Review of a minibinder against TIM9

The binder covered a largely helical surface on the mitochondrial import inner membrane translocase subunit TIM9 of Yarrowia lipolytica, where aromatic and aliphatic side chains lay between charged edges and beside a connecting loop.

Target sequence: MDQLNNREQQEFQQLVEQKQMKDFMRLYSSLVQRCFTDCVNDFTSKALSSREESCLEKCSEKFLKHSERVGQRFQEQNAALMQKR

Starting binder, a two-helix design of 63 residues: MSEEEEEIIEKGVKLFVKIVEEAEKEVLDKIDDSDYTPEEKKALILLKIEEKVRKVLKKIFKN

Modelled complex:
Amino acid sequence: MDQLNNREQQEFQQLVEQKQMKDFMRLYSSLVQRCFTDCVNDFTSKALSSREESCLEKCSEKFLKHSERVGQRFQEQNAALMQKR
Amino acid sequence: MSEEEEEIIEKGVKLFVKIVEEAEKEVLDKIDDSDYTPEEKKALILLKIEEKVRKVLKKIFKN
């Protein structure tokens, strides 16, 4: 499978929209460079080990949650103001 | 963090892992191990990952 299927493209689009970033490609490139570089160092197998998969999952989750937390905190303040004034 | 945002992040995490896994397989299937150092293999795979992400972004934004 050389490209993402339609469902995967929609999920990726949701992430792009959620981040509300001008330069999502730079965000995702930083994620790739950090997490791939840190987690994947054994190229004798063409498949990721369970250890490498877990490392990638934890690294990417932490990175995405950190970036999302900053944007979400700003949105939460705006939502509260619109509701109450 | 809301449950909706956690679900979207979880899907993004799984998608990232899938992209890395597919990129590694595609690169290592095409090259001869004797022609490349581990560092060169890692660089090729990184470029493939960025290519896959760029293609998806082009489709989403129709560029």
């Amino acid at each position: 499978m050389d490209q993402l299927n339609n469902r995967e493209q929609q999920e990726f689009q949701q992430l792009v929209e959620q981040k509300q970033m001008k330069d999502f490609m730079r965000l995702y490139s930083s994620l790739v460079q950090r997490c791939f570089t840190d987690c994947v160092n054994d190229f004798t197998s063409k498949a990721l080990s369970s250890r490498e998969e877990s490392c990638l999952e934890k690294c990417s989750e932490k990175f995405l949650k950190h970036s999302e937390r900053v944007g979400q905190r700003f949105q939460e303040q705006n939502a509260a103001l619109m509701q109450k004034r | 963090m809301s449950e909706e945002e956690e679900e979207i992040i979880e899907k993004g995490v799984k998608l990232f892992v899938k992209i890395v896994e597919e990129a590694e397989k595609e690169v290592l299937d095409k090259i001869d191990d004797s022609d490349y150092t581990p560092e060169e293999k890692k660089a090729l795979i990184l470029l493939k990952i960025e290519e896959k992400v760029r293609k998806v972004l082009k489709k989403i934004f129709k560029n």

All structures and binding outcomes described here were computed, and none was measured. Each mutant was made from, and compared with, the best design at that point, called the working design.

Phe61 to Leu was predicted to be unfavorable for binding. Near the end of the binder's second helix, the phenylalanine had rested on target Val16, whereas leucine met target Met21 in a shifted pose. Binder Phe16 also lost target Tyr28, so the larger ring may have helped hold this particular arrangement.

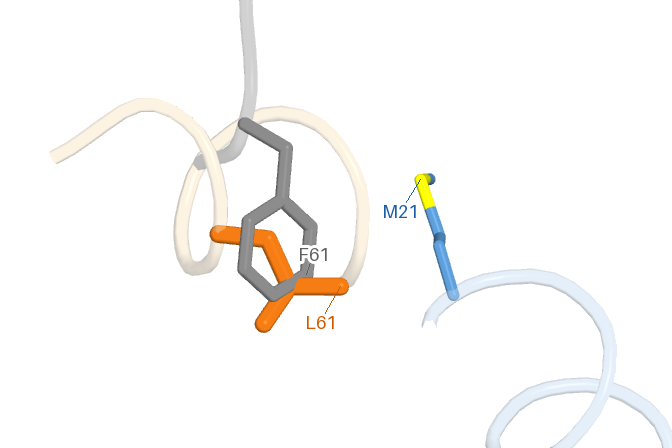
Phe61 to Leu beside target Met21, with the old binder overlaid on the new pose, the old side chain gray, the new one orange and target residues blue. These views use one predicted model apiece and draw its polar contacts as dashes; the description keeps to bonds found in a majority of the models.

Following Leu15 to Val, Pro38 to Ala and Val56 to Ala, the binder was expected to bind about as tightly as the working design. Val15 kept the contacts with target Leu4, Glu8 and Phe12, and position 38 still only grazed target Phe43. Ala56 lost target Leu4 but kept Phe12 and made a backbone hydrogen bond to target Gln9, perhaps an even trade. The mutations were not kept.

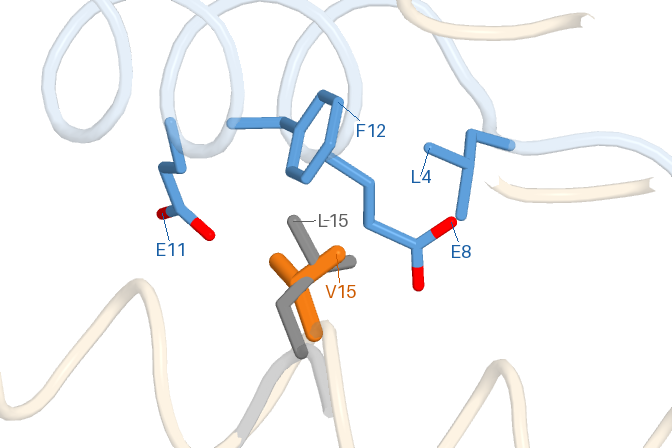
Leu15 to Val among target Leu4, Glu8, Glu11 and Phe12.

By the model's reckoning, the mutant with Ser2 to Ala, Phe16 to Trp, Glu50 to Gln and Lys55 to Asn was a far weaker binder, and it could not be placed reliably on the target. Of these positions, only Phe16 had been well engaged, reaching from the first helix to target Tyr28, Leu31, Val32, Cys35, Leu56 and Ser60. Tryptophan may have been too bulky for that pocket, although it was not tested alone.

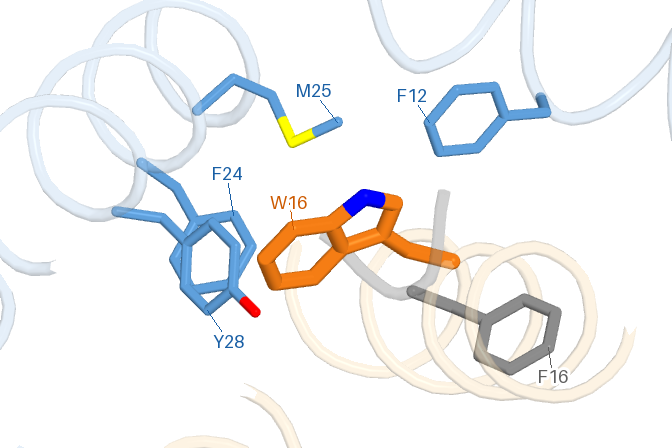
Phe16 to Trp with target Phe12, Phe24, Met25 and Tyr28, the old binder overlaid on the new pose.

When Ile8 to Leu, Glu21 to Lys and Ile45 to Val were modeled, the complex was slightly stabilized. On the first helix, Glu21 had sat near the like charge of target Glu53, and lysine replaced that repulsion with a salt bridge while still touching target Leu48. Leu8 gave up target Leu15 and Gln18, and Val45 kept target Phe36 but lost Phe43. The charge reversal seemed the likeliest benefit, though it was not isolated. All three mutations entered the working design.

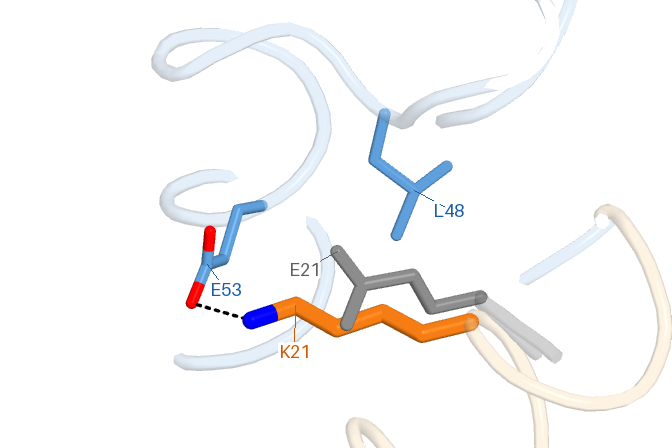
Glu21 to Lys beside target Leu48 and Glu53.

Phe61 to Leu, repeated on this new background, was predicted to be neutral for binding and was not kept. The phenylalanine now lay against target Gln20, Met21 and Phe24, of which leucine retained only Met21. New contacts elsewhere, including binder Val45 with target Phe43, may have compensated. The cost of this mutation evidently depended on its surroundings.

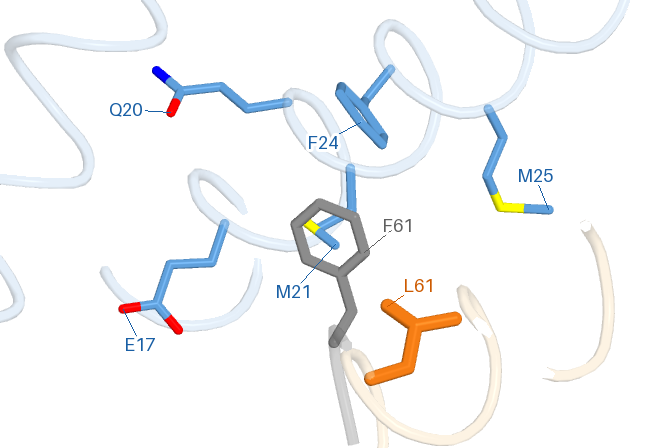
Phe61 to Leu near target Gln20, Met21 and Phe24.

Following Ile9 to Asn, Lys21 to Met, Glu24 to Leu and Lys42 to Asn, the binder was expected to bind less tightly. Met21 lost the salt bridge to target Glu53, and Asn42 lost the hydrogen bonds to target Asn41 and the backbone of Thr37 and Val40. In a shifted pose, Asn9 exchanged packing against target Lys65 for a hydrogen bond to target Lys19. Leu24 settled against target Phe43, Lys46 and Leu48, apparently too little to offset the combined losses.

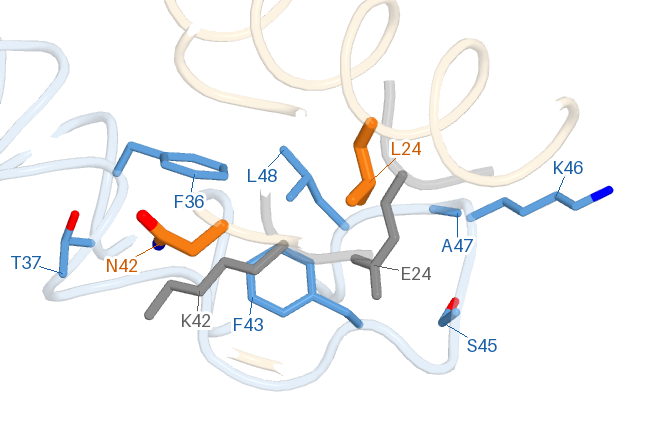
Lys42 to Asn and Glu24 to Leu near target Phe36, Thr37, Phe43, Lys46 and Leu48.

By the model's reckoning, the Lys25 to Glu mutant was about as good a binder as the working design, which stayed unchanged. Both side chains only brushed target Lys46. An opposite charge nearby probably offered little because no salt bridge formed.

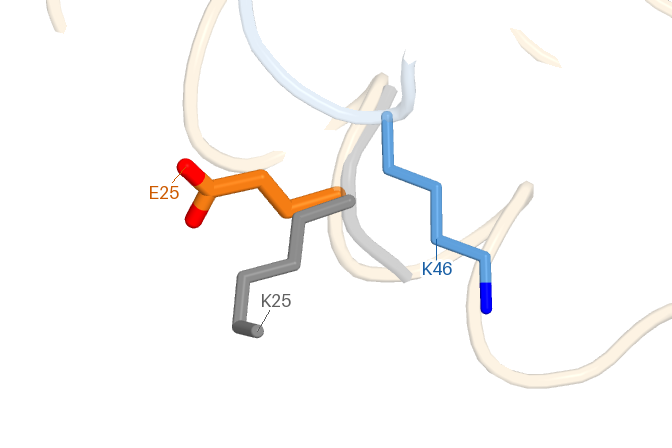
Lys25 to Glu beside target Lys46.

When Phe16 to Leu and Leu28 to Glu were modeled, the stability of the complex was essentially unaffected. The pose moved, but Leu16 kept most of the pocket, losing target Cys35 and adding a backbone hydrogen bond to target Tyr28. Glu28 lay against target Lys46 as leucine had, while binder Asp29 lost its salt bridge to that lysine. The pair was not adopted, but it suggested that the pocket did not require an aromatic ring.

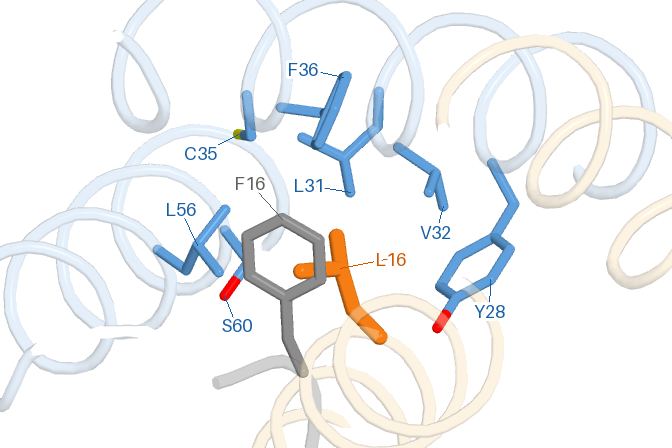
Phe16 to Leu among target Tyr28, Leu31, Val32, Cys35, Leu56 and Ser60.

Glu50 to His together with Phe61 to Ile was computed to be neutral for binding. On the second helix, His50 packed against target Ser29 and Val32, where glutamate had hardly reached the surface. Ile61 kept target Met21 but lost Gln20 and Phe24. Gain and loss may have cancelled, and neither mutation was retained.

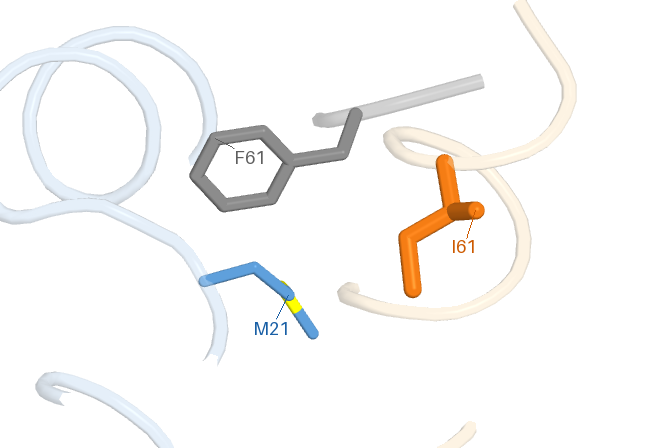
Phe61 to Ile beside target Met21, the old binder overlaid on the new pose.

Following Lys14 to Gln, Pro38 to Ser, Lys42 to Arg and Phe61 to Leu, predicted binding was about as tight as before. Position 14 stayed off the interface, position 38 stayed at its margin, and Leu61 this time preserved the phenylalanine's partners. Arg42 lost target Thr37 but still lay on Phe36 and Phe43 and hydrogen-bonded to Asn41 and the Val40 backbone. These modest changes were not carried forward.

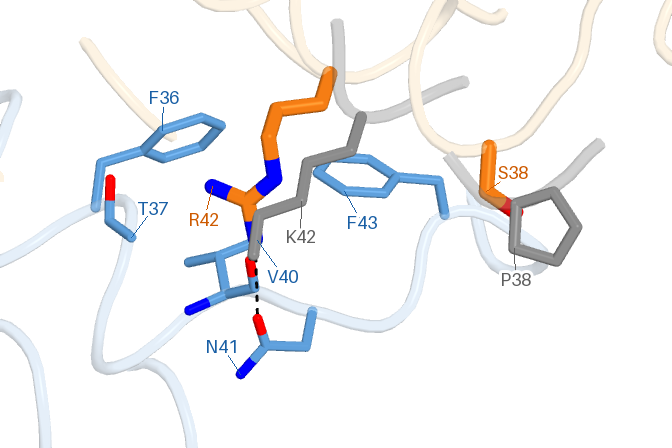
Lys42 to Arg and Pro38 to Ser near target Phe36, Thr37, Val40, Asn41 and Phe43.

The model rated the mutant with Phe16 to Pro, Lys42 to Arg, Ile49 to Ser and Val53 to Ala a weaker binder. Pro16 reached only target Tyr28 and Leu31, and proline, lacking a backbone amide hydrogen, tends to disrupt helices. Ser49 gave up most of isoleucine's contact with target Val32 and Phe36. Arg42 lost the bond to target Asn41, while Ala53 still touched target Tyr28. A distorted helix and thinner hydrophobic packing were plausible causes that could not be separated.

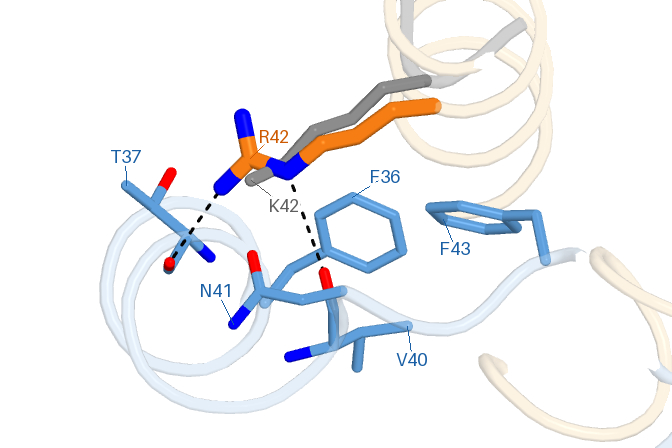
Lys42 to Arg near target Phe36, Thr37, Val40, Asn41 and Phe43.

When Ile9 to Trp, Glu24 to Leu, Lys41 to Val and Ile49 to Trp were modeled, the complex was greatly destabilized. Trp9 added target Lys19 and Glu68 to its neighbors, while Trp49 left target Phe36 and spread onto Tyr28 and Ser29. Leu24 and Val41 both touched target Phe43. The binder moved, and its Phe16 lost target Val32 and Cys35, suggesting that the large rings found new partners at the expense of the central fit.

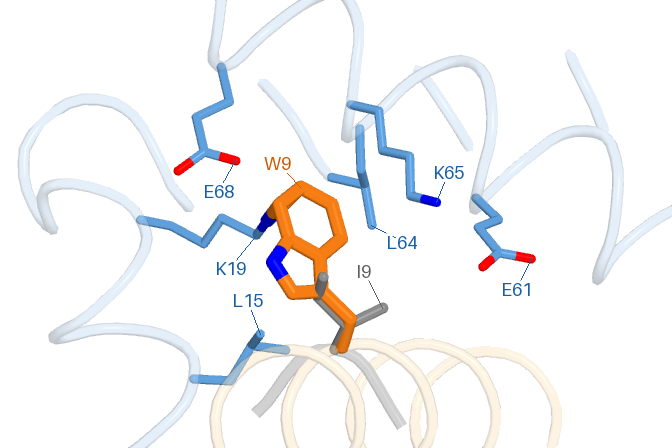
Ile9 to Trp near target Lys19, Leu64, Lys65 and Glu68, the old binder overlaid on the new pose.

Ile9 to Tyr alone was predicted to be unfavorable for binding. Early in the first helix, tyrosine met target Leu64 and Lys65 just as isoleucine had, so the contacts did not explain the loss. Alongside the asparagine and tryptophan mutants, it suggested a preference for a compact aliphatic side chain here.

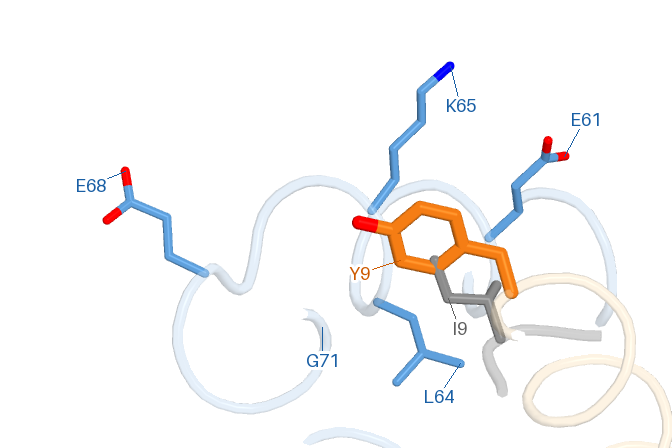
Ile9 to Tyr near target Glu61, Leu64, Lys65 and Glu68.

Following Glu24 to Lys, the binder was expected to bind the target more tightly. Glutamate had only skimmed the target loop from the first helix. Lysine hydrogen-bonded to the backbone of target Asp42, Ser45 and Ala47, packed against Phe43, Lys46 and Ala47, and formed a salt bridge with target Glu52. Backbone carbonyls and an acid probably made a natural site for its ammonium group, which neither glutamate nor leucine could supply. This mutant became the working design.

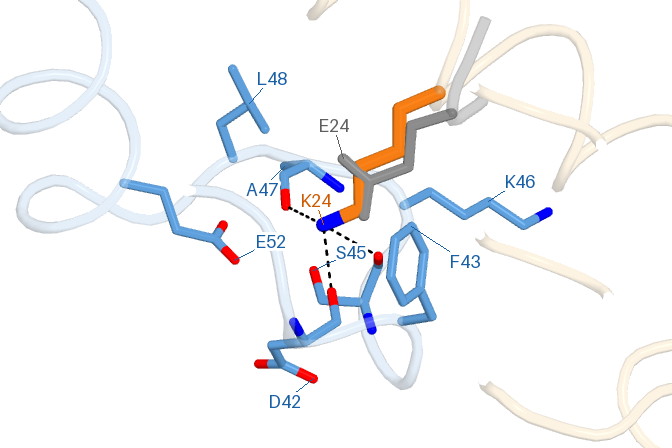
Glu24 to Lys among target Asp42, Phe43, Ser45, Lys46, Ala47 and Glu52.

By the model's reckoning, the mutant with Phe16 to Val and Lys58 to Leu was a stronger binder. Val16 kept target Val32 and Ser60 and gained Tyr28, leaving Leu31, Cys35 and Leu56. The backbone of binder Gly12 also gained a hydrogen bond to target Tyr28. On the second helix, Leu58 met target Met25 where lysine had met Met21. A smaller residue at 16 may have let the helix seat better, or leucine may have suited the methionine patch. Both mutations were carried forward.

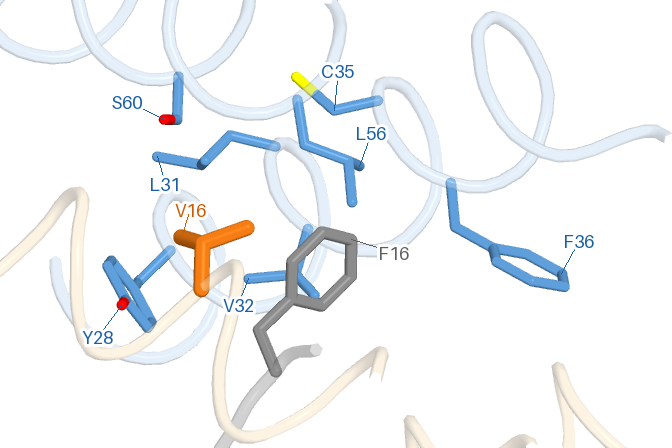
Phe16 to Val among target Tyr28, Leu31, Val32, Cys35, Leu56 and Ser60.

When Lys42 to Phe was modeled, the complex was about as stable as before. The ring preserved packing against target Phe36, Thr37 and Phe43 but made none of lysine's hydrogen bonds. Those bonds therefore seemed replaceable, perhaps by aromatic packing, although a new salt bridge between binder Glu6 and target Lys65 may also have helped. The working design kept lysine.

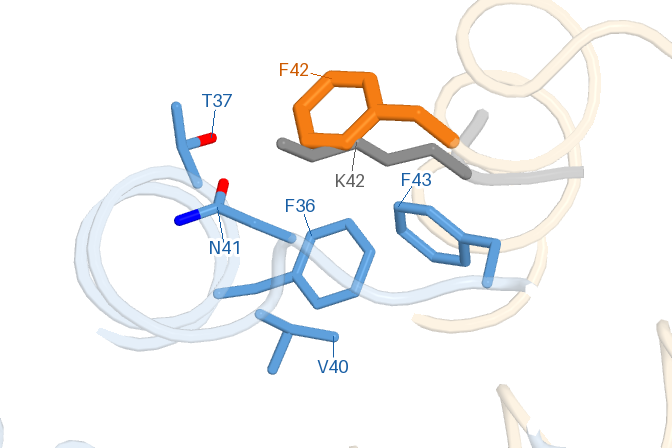
Lys42 to Phe near target Phe36, Thr37, Val40, Asn41 and Phe43.

The combination of Gly12 to Leu, Leu15 to Gly, Lys25 to Asp and Asp29 to Thr was predicted to be favorable for binding. Leu12 retained the backbone hydrogen bond to target Tyr28 and added a side chain against target Phe24, Tyr28 and Leu64, while Gly15 largely let go of Tyr28. Asp25 stayed at the fringe of target Lys46, and Thr29 replaced a salt bridge to that lysine with a hydrogen bond. Filling the hydrophobic space beside position 12 was a plausible, though unisolated, source of the gain. All four mutations were kept.

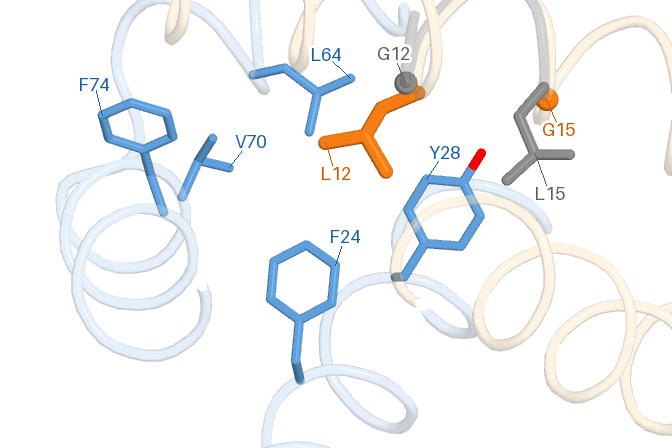
Gly12 to Leu and Leu15 to Gly near target Phe24, Tyr28, Leu64, Val70 and Phe74.

That mutant was the best design overall, with a confidently modeled interface and far better predicted binding than the start. Its sequence was: MSEEEEELIEKLVKGVVKIVKEAKDEVLTKIDDSDYTPEEKKALVLLKIEEKVRKVLLKIFKN

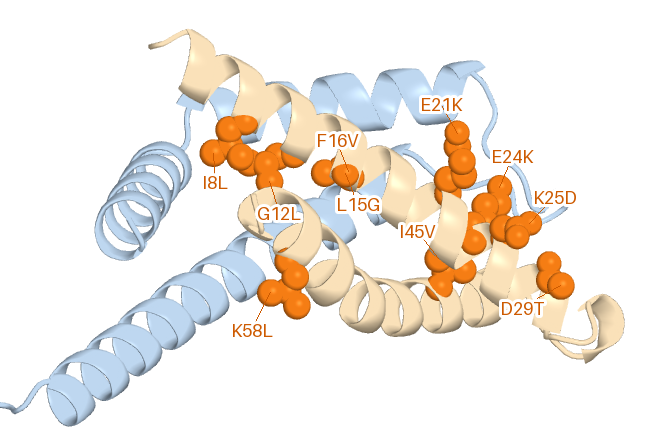
The final complex, with the target pale blue, the binder pale orange and side chains that differ from the start as orange spheres.

The predictions favored a continuous hydrophobic face on the binder. On the first helix, Ile9, Leu12, Val16 and Val20 covered target Leu64, Phe24, Tyr28, Val32, Phe36 and Leu56. On the second, Val45, Leu46 and Ile49 gathered around target Phe36, while Leu57, Leu58 and Phe61 covered target Met21, Phe24 and Met25. Near the target loop, the clearest preference was for lysine at binder position 24, facing the loop backbone and target Glu52. Lysine at 21, opposite target Glu53, had weaker support, and position 42 accepted a long basic or an aromatic side chain against target Phe36 and Phe43.

The predictions disfavored tyrosine in place of binder Ile9. On the less direct evidence of combined mutations, they also argued against tryptophan at 9, 16 or 49, proline at 16, and small polar residues at 9 or 49. Overall, they favored modest aliphatic side chains in the center of the interface and positive charges placed where they could reach the target's acids and carbonyls.